User: The target is a DUF2000 domain-containing protein from Vibrio.

Target sequence: MESNKCVLVIDKELSLGVIANTAAVLTLSLGKVHPELVGESIINRDGGEHLGITRIPIPILASSSDEIKIIRDKLQPVTTLVDFSNVAKGTKNYQEYSSAIAGTEAKDIEYLGIAVYGDKKVIAKYTGNMRLMR

Starting nanobody, numbered sequentially along the chain: QVQLVESGGGLVQAGGSLRLSCGASGTISSFNIVGWYRQASGKQRELVASIFKLGGIEYADSVKGRFTISRDNAKNTVYLQMNSLKPEDTAVYYCKAGEVRGGEPYEYWGQGTQVTVSS

Structure prediction before any mutation:
């Protein structure tokens, strides 16, 4: 019946500002791939318009860079998965990021966070024991 | 055991069109993701296009507007329609699929089909 889930998994050791920015970047990319996750505009009682926001919960789970890497590699083939890493954060623009990531071995990537959208059961299997970011 | 088979490659003049097909021994509509990748001689493999079971589609910037990925459940096939082909599109094209089976993620690759675009 209900079959899909979205979660963010973010390194709990990051500063508040970095966690917030990581979540924003990840959800922006996810919304591009699956625009149906964003609701219609709505009208308040006075006729004012409010642009649509997410239709679904997007909990942010606390983890470590090492744990995020493991989950990323397992789920990437079967979910919509967006990652954000030290390589991305260390560059000024997308051209630099693209070049830097192409020259980086997997062992040297440190993930700040991932967004995962897809099958509820497989996502819960790999993330169900994680605590919400506090 | 899932097998993916690509077809439709070949030699074509610049400006021409080809349609690649990815068939599967299983049901193509059950895959969570199906993607087309390409590898030119001496280069790293790169993503060309992906189609998600949940409805998302992604394209590499280099092919946007020229290539279209689609899924035909009746024919059990994912297609890559390639229009306005350029010599830089020359590569081996691979189909990749991901599926959840028994609660575990699996990834499968096809053997590839050669596309050659002559000037």

Reply: All structures and binding effects discussed here, however plausible, are computed predictions rather than measurements.

User: What does Leu54Gln in the nanobody's CDR2 do?

Reply: The design ranks higher. Leu54 rests against the target's Asn4, Tyr117 and Gly118, all in strands. Glutamine keeps those contacts and adds a hydrogen bond to Asn4. Its amide probably suits this partly polar patch better than leucine's hydrocarbon tip. This design becomes the template, the basis for further edits.

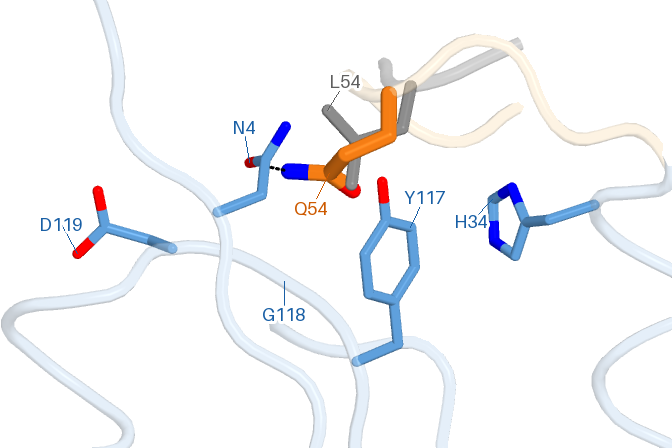
Leu54Gln near target Asn4, Tyr117 and Gly118, with the old side chain gray, the new one orange and target residues blue. Dashes in these pictures mark polar contacts in a single prediction; some don't hold up in repeat predictions, and the text doesn't count them.

User: What about Gly103Tyr in CDR3?

Reply: The calculation strongly disfavors it. In the template, the backbone of Gly103 hydrogen-bonds to Lys125 on a target helix. With tyrosine, no reliable binding arrangement emerges, so there are no new contacts to inspect. A bulky ring may be hard to accommodate here, or may change the shape of the loop. Gly103 stays.

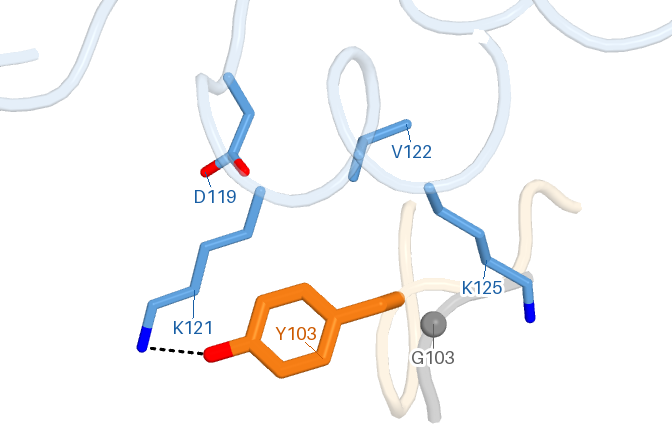
Gly103Tyr with target Asp119, Lys121, Val122 and Lys125.

User: And Glu58Ala in CDR2 together with Gly98Pro in CDR3?

Reply: That pair ranks far lower. Glu58 lies against the target's Val33, while Gly98 only grazes Pro77 and Val78, and the variant cannot be placed with confidence. Alanine shortens a contacting side chain and proline restricts a flexible backbone. Either could be responsible, and neither is kept.

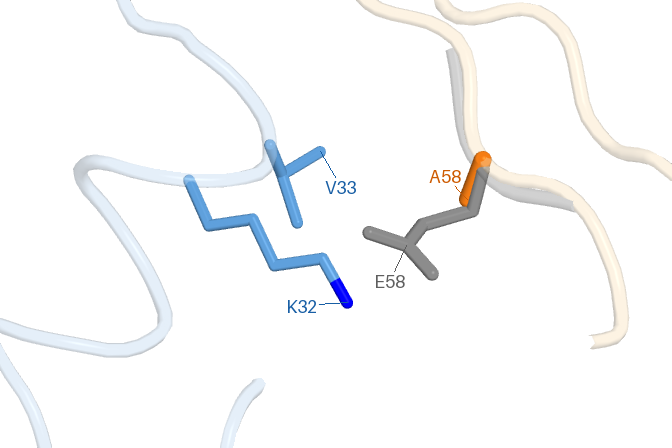
Glu58Ala beside target Lys32 and Val33, with the variant laid onto the template's pose.

User: How does Glu104Asp in CDR3 fare?

Reply: It is predicted to destabilize the complex greatly. Glu104 forms a salt bridge with the target's Lys125 and a hydrogen bond to Tyr126, whereas the aspartate design has no dependable pose. The charge is the same but the side chain is one carbon shorter, which suggests that reach matters here. The template keeps glutamate.

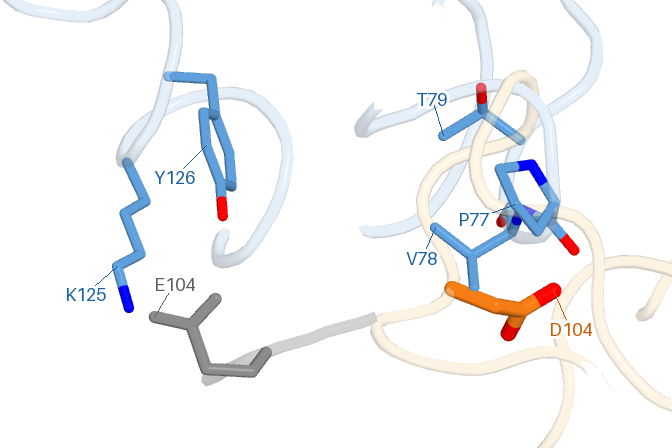
Glu104Asp near target Lys125 and Tyr126, with the variant superposed on the template's pose.

User: What happens with Ile33Tyr in CDR1?

Reply: Computed binding drops sharply. The nanobody's Ile33 sits against the target loop formed by Pro77, Val78 and Thr79, and with tyrosine the prediction settles on no convincing complex. A compact, branched side chain probably fits this largely nonpolar surface better than a long aromatic one. Ile33 remains.

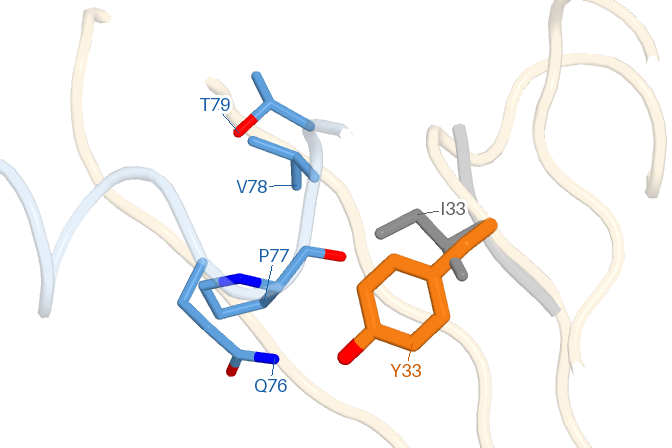
Ile33Tyr at target Pro77, Val78 and Thr79, with the variant overlaid on the template's pose.

User: Where does Gly56Met in CDR2 land?

Reply: It ranks far lower. Gly56 makes a backbone hydrogen bond to the target's His34, and methionine trades this for packing against Asn4, His34 and Tyr117. New polar links appear from nanobody Gln54 to target Asp119, Glu58 to Thr80, and Asp61 to Lys32. However, nanobody Ile33 loses Pro77 and Thr79, and Phe52 loses Val33. The added links apparently cannot make up for the disturbed fit, and the edit is dropped.

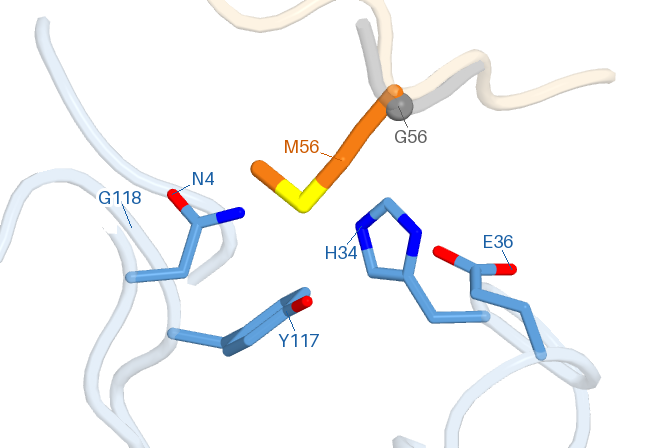
Gly56Met with target Asn4, His34 and Tyr117, the old binder laid onto the new pose.

User: And Gly56Tyr at the same position?

Reply: Computed binding goes down. Tyrosine leans on the target's Val33, and the backbone bond to His34 is lost. Nanobody Gln54 moves toward His34, giving up its hydrogen bond to Asn4 and its contact with Tyr117, while CDR3 gains some packing. Both replacements forfeit the backbone bond, so glycine may be what lets this loop sit close to the target. It stays in the template.

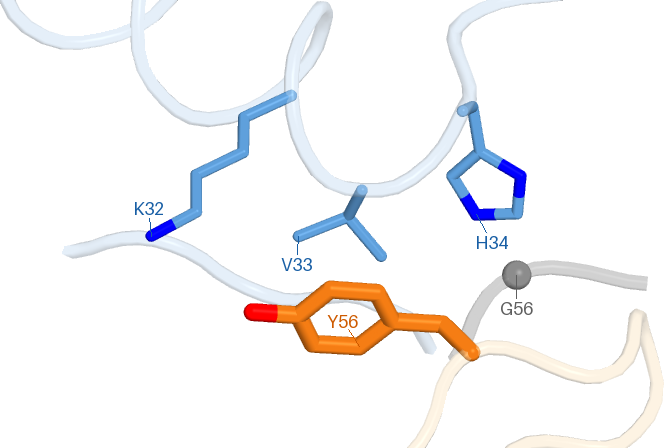
Gly56Tyr alongside target Lys32, Val33 and His34.

User: What do Val34Leu in CDR1 and Phe52Tyr in CDR2 do together?

Reply: They are predicted to stabilize the complex. Nanobody position 34 has no lasting target contact as either valine or leucine. Tyr52 keeps phenylalanine's packing against the target's Val33, His34 and Thr80, but no longer touches Thr79. The contacts don't explain the gain, and this design cannot show which edit provides it. Both enter the template.

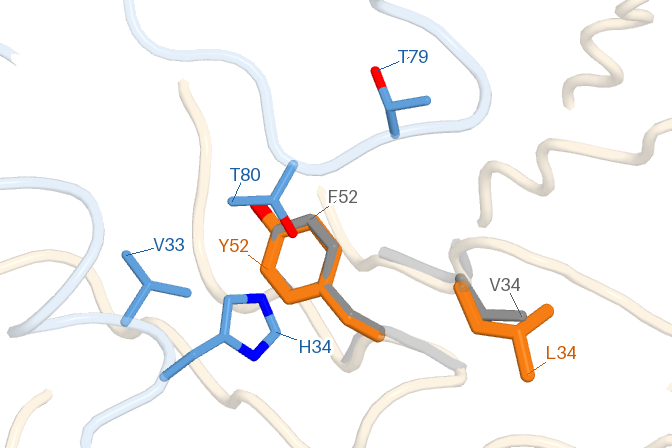
Phe52Tyr and Val34Leu, shown with target Val33, His34, Thr79 and Thr80.

User: What is the effect of Tyr52Asp?

Reply: It is heavily disfavored by the calculation. The tyrosine ring covers the target's Val33, His34 and Thr80, while aspartate yields no trustworthy pose. A short, charged side chain would cover little of that surface and be costly to shield from water, which may explain the loss. Tyr52 is retained.

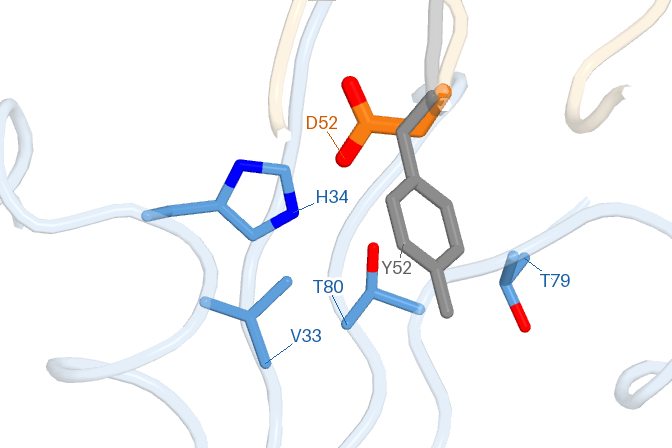
Tyr52Asp near target Val33, His34 and Thr80, with the variant placed on the template's pose.

User: How about Gly103Asp in CDR3?

Reply: Computed binding goes up. In place of glycine's backbone bond to the target's Lys125, aspartate forms a salt bridge with it and packs against both Lys121 and Lys125. Nanobody Val100 gains contact with Asp119 and Pro105 with Val122, although Ile33 loses Pro77, Glu104 loses its bond to Tyr126, and Pro105 leaves Lys74. A small acid seems to complement these helix lysines in a way tyrosine cannot. Asp103 joins the template.

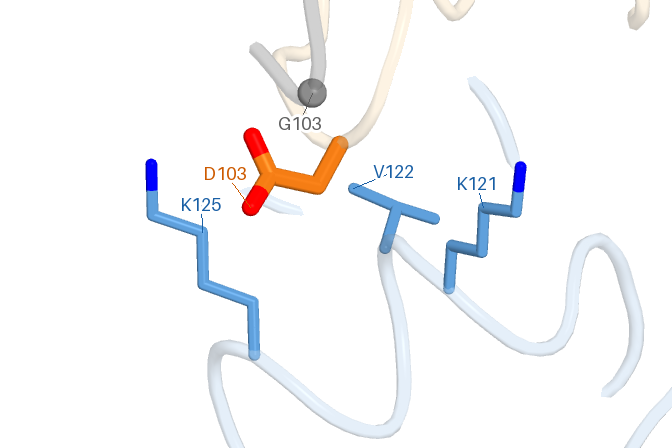
Gly103Asp with target Lys121, Val122 and Lys125.

User: What does Pro105Leu do in that loop?

Reply: The design ranks much lower. Pro105 nestles against the target's Val78 and Val122, and the leucine variant has no well-defined placement. Leucine is also nonpolar, so hydrophobicity alone seems insufficient. Proline's compact ring, or its restraint on the CDR3 backbone, may be what counts. It stays.

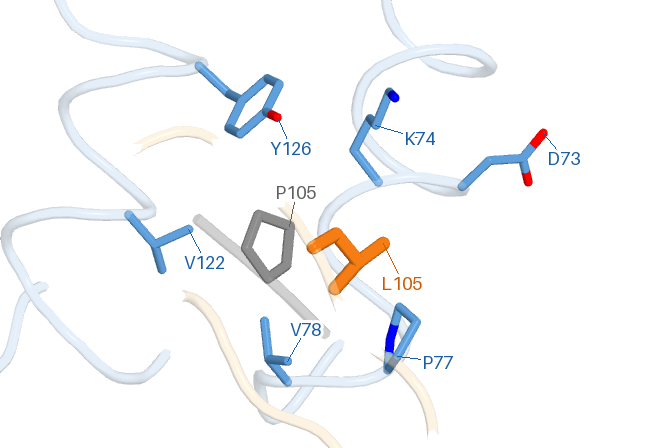
Pro105Leu near target Val78 and Val122, with the variant laid onto the template's pose.

User: And Glu107Val, further along CDR3?

Reply: It is predicted to destabilize the complex. Both side chains touch the target's Pro77, so the visible changes lie elsewhere. Nanobody Asn32 gains a hydrogen bond to Asp119, and Ile33 and Tyr52 add packing, but Val100 leaves Asp119, and Asp103 loses both its Lys121 contact and its Lys125 salt bridge. The cost may come indirectly, through how CDR3 sits. Glu107 is kept.

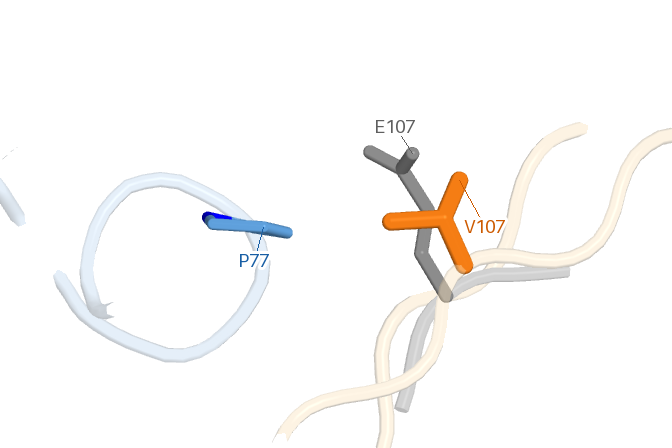
Glu107Val next to target Pro77.

User: What if Gln54Leu and Asp103Gly are made together?

Reply: Computed binding falls steeply. Leu54 still touches the target's Asn4 and Tyr117 but lacks the hydrogen bond. Gly103 returns to a backbone bond with Lys125, without the salt bridge or the Lys121 contact. Nanobody Glu104 regains Tyr126, while Val100 loses Asp119 and Pro105 loses Val122. This design cannot apportion the loss, but it agrees with the separate gains from Gln54 and Asp103. Both remain.

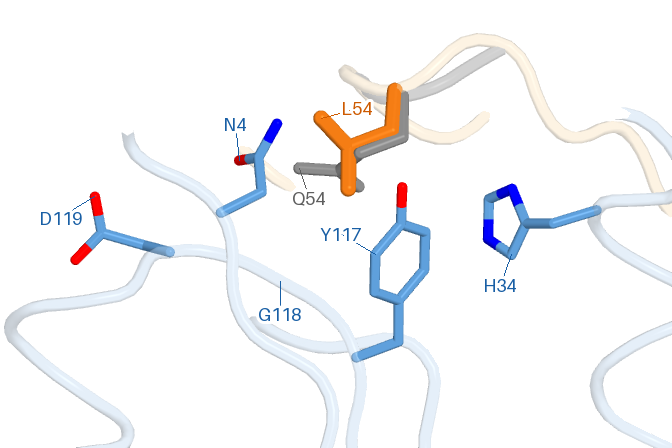
Gln54Leu with target Asn4, Tyr117 and Gly118.

User: How does Tyr52Leu compare with the template?

Reply: It ranks lower. The pose shifts, and leucine meets the target's Thr79 and Tyr117 instead of Val33, His34 and Thr80. Nanobody Gln54 exchanges its Asn4 bond and Tyr117 contact for a bond to Asp119 and contacts with Glu2 and Ser3, and Ile33 loses Thr79. A broad, flat ring may be needed to hold CDR2 in place, so the template is unchanged.

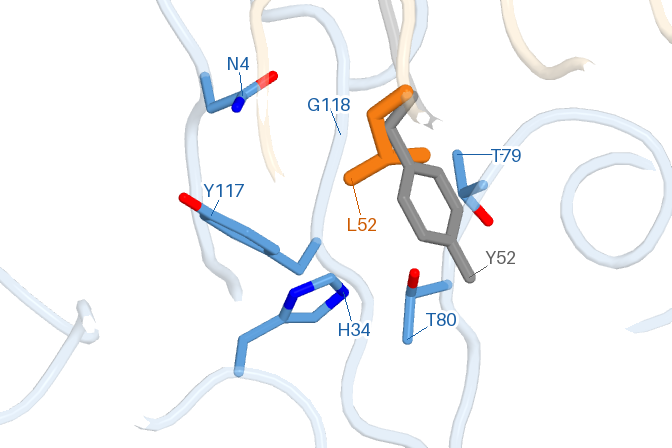
Tyr52Leu with target His34, Thr79, Thr80 and Tyr117, the old binder superposed on the new pose.

User: And Tyr52Phe?

Reply: Computed binding is essentially unchanged. Phenylalanine covers the same target residues, Val33, His34 and Thr80, and nanobody Ile33 regains Pro77. The ring therefore seems to matter more than the hydroxyl. This also hints that Val34Leu contributed to the earlier paired gain, though that edit is never assessed alone. The template keeps Tyr52.

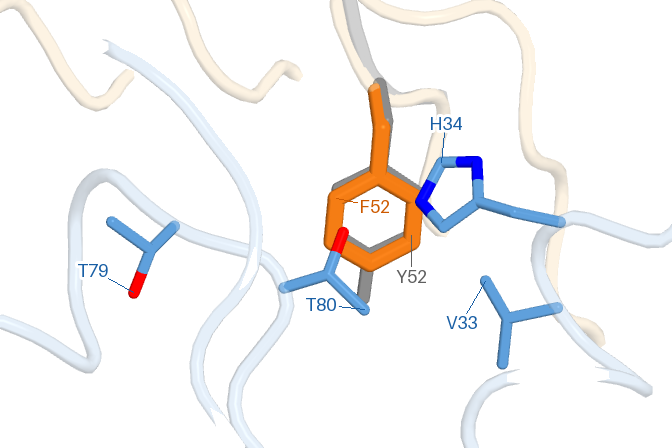
Tyr52Phe against target Val33, His34 and Thr80.

User: What comes of Asp103Gln?

Reply: The calculation disfavors it. Glutamine still lies along the target's Lys125, but the salt bridge and the Lys121 contact disappear. Nanobody Pro105 loses Val122, while Ile33 recovers Pro77 and Glu104 recovers Tyr126. A neutral amide apparently cannot stand in for the negative charge beside these lysines. Asp103 stays.

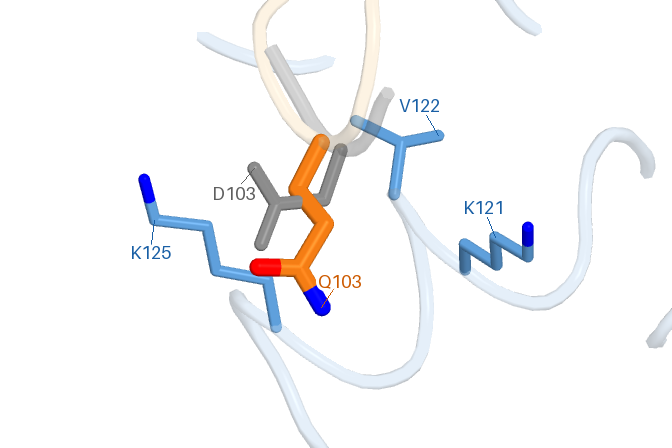
Asp103Gln near target Lys121, Val122 and Lys125.

User: What about Pro105Trp?

Reply: It is predicted to destabilize the complex severely. Where proline fits against the target's Val78 and Val122, tryptophan gives no credible pose. Like leucine, it adds bulk and frees the backbone, so crowding and altered loop shape are both possible causes. Pro105 is retained.

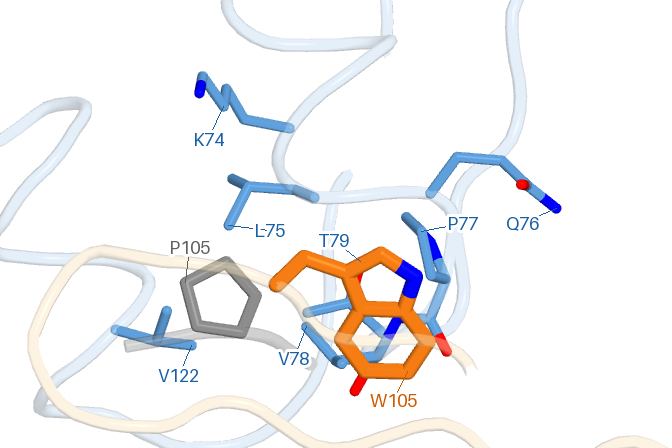
Pro105Trp near target Pro77, Val78 and Val122, with the variant overlaid on the template's pose.

User: Which design is best overall?

Reply: The one carrying Val34Leu, Phe52Tyr, Leu54Gln and Gly103Asp. It ranks far higher than the starting nanobody, and its interface is predicted with confidence.

Its sequence is: QVQLVESGGGLVQAGGSLRLSCGASGTISSFNILGWYRQASGKQRELVASIYKQGGIEYADSVKGRFTISRDNAKNTVYLQMNSLKPEDTAVYYCKAGEVRGDEPYEYWGQGTQVTVSS

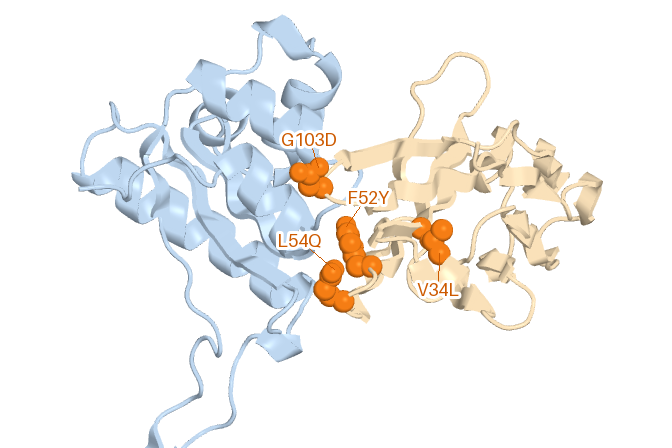
The whole final complex, with the target pale blue, the nanobody pale orange and side chains that differ from the start as orange spheres.

User: What does this target want from a binder?

Reply: The predictions favor acidic residues facing the target helix that carries Lys121 and Lys125. Nanobody Asp103 and Glu104 both pair with Lys125, with glutamate preferred over the shorter aspartate at 104.

Around the target's Val78, they favor compact nonpolar side chains. Nanobody Ile33 meets Val78 and Thr79, while Val100 and Pro105 span Val78 and Val122. Asn32 adds contact with Val78, and glutamate is preferred over valine at 107, beside Pro77.

In CDR2, they favor tyrosine or phenylalanine at 52 over the target's Val33, His34 and Thr80, glutamine at 54 to hydrogen-bond with Asn4, and glycine at 56.

They disfavor larger side chains at nanobody positions 33, 56 and 105, a neutral residue at 103, and loss of the ring at 52, even when a replacement brings new contacts of its own.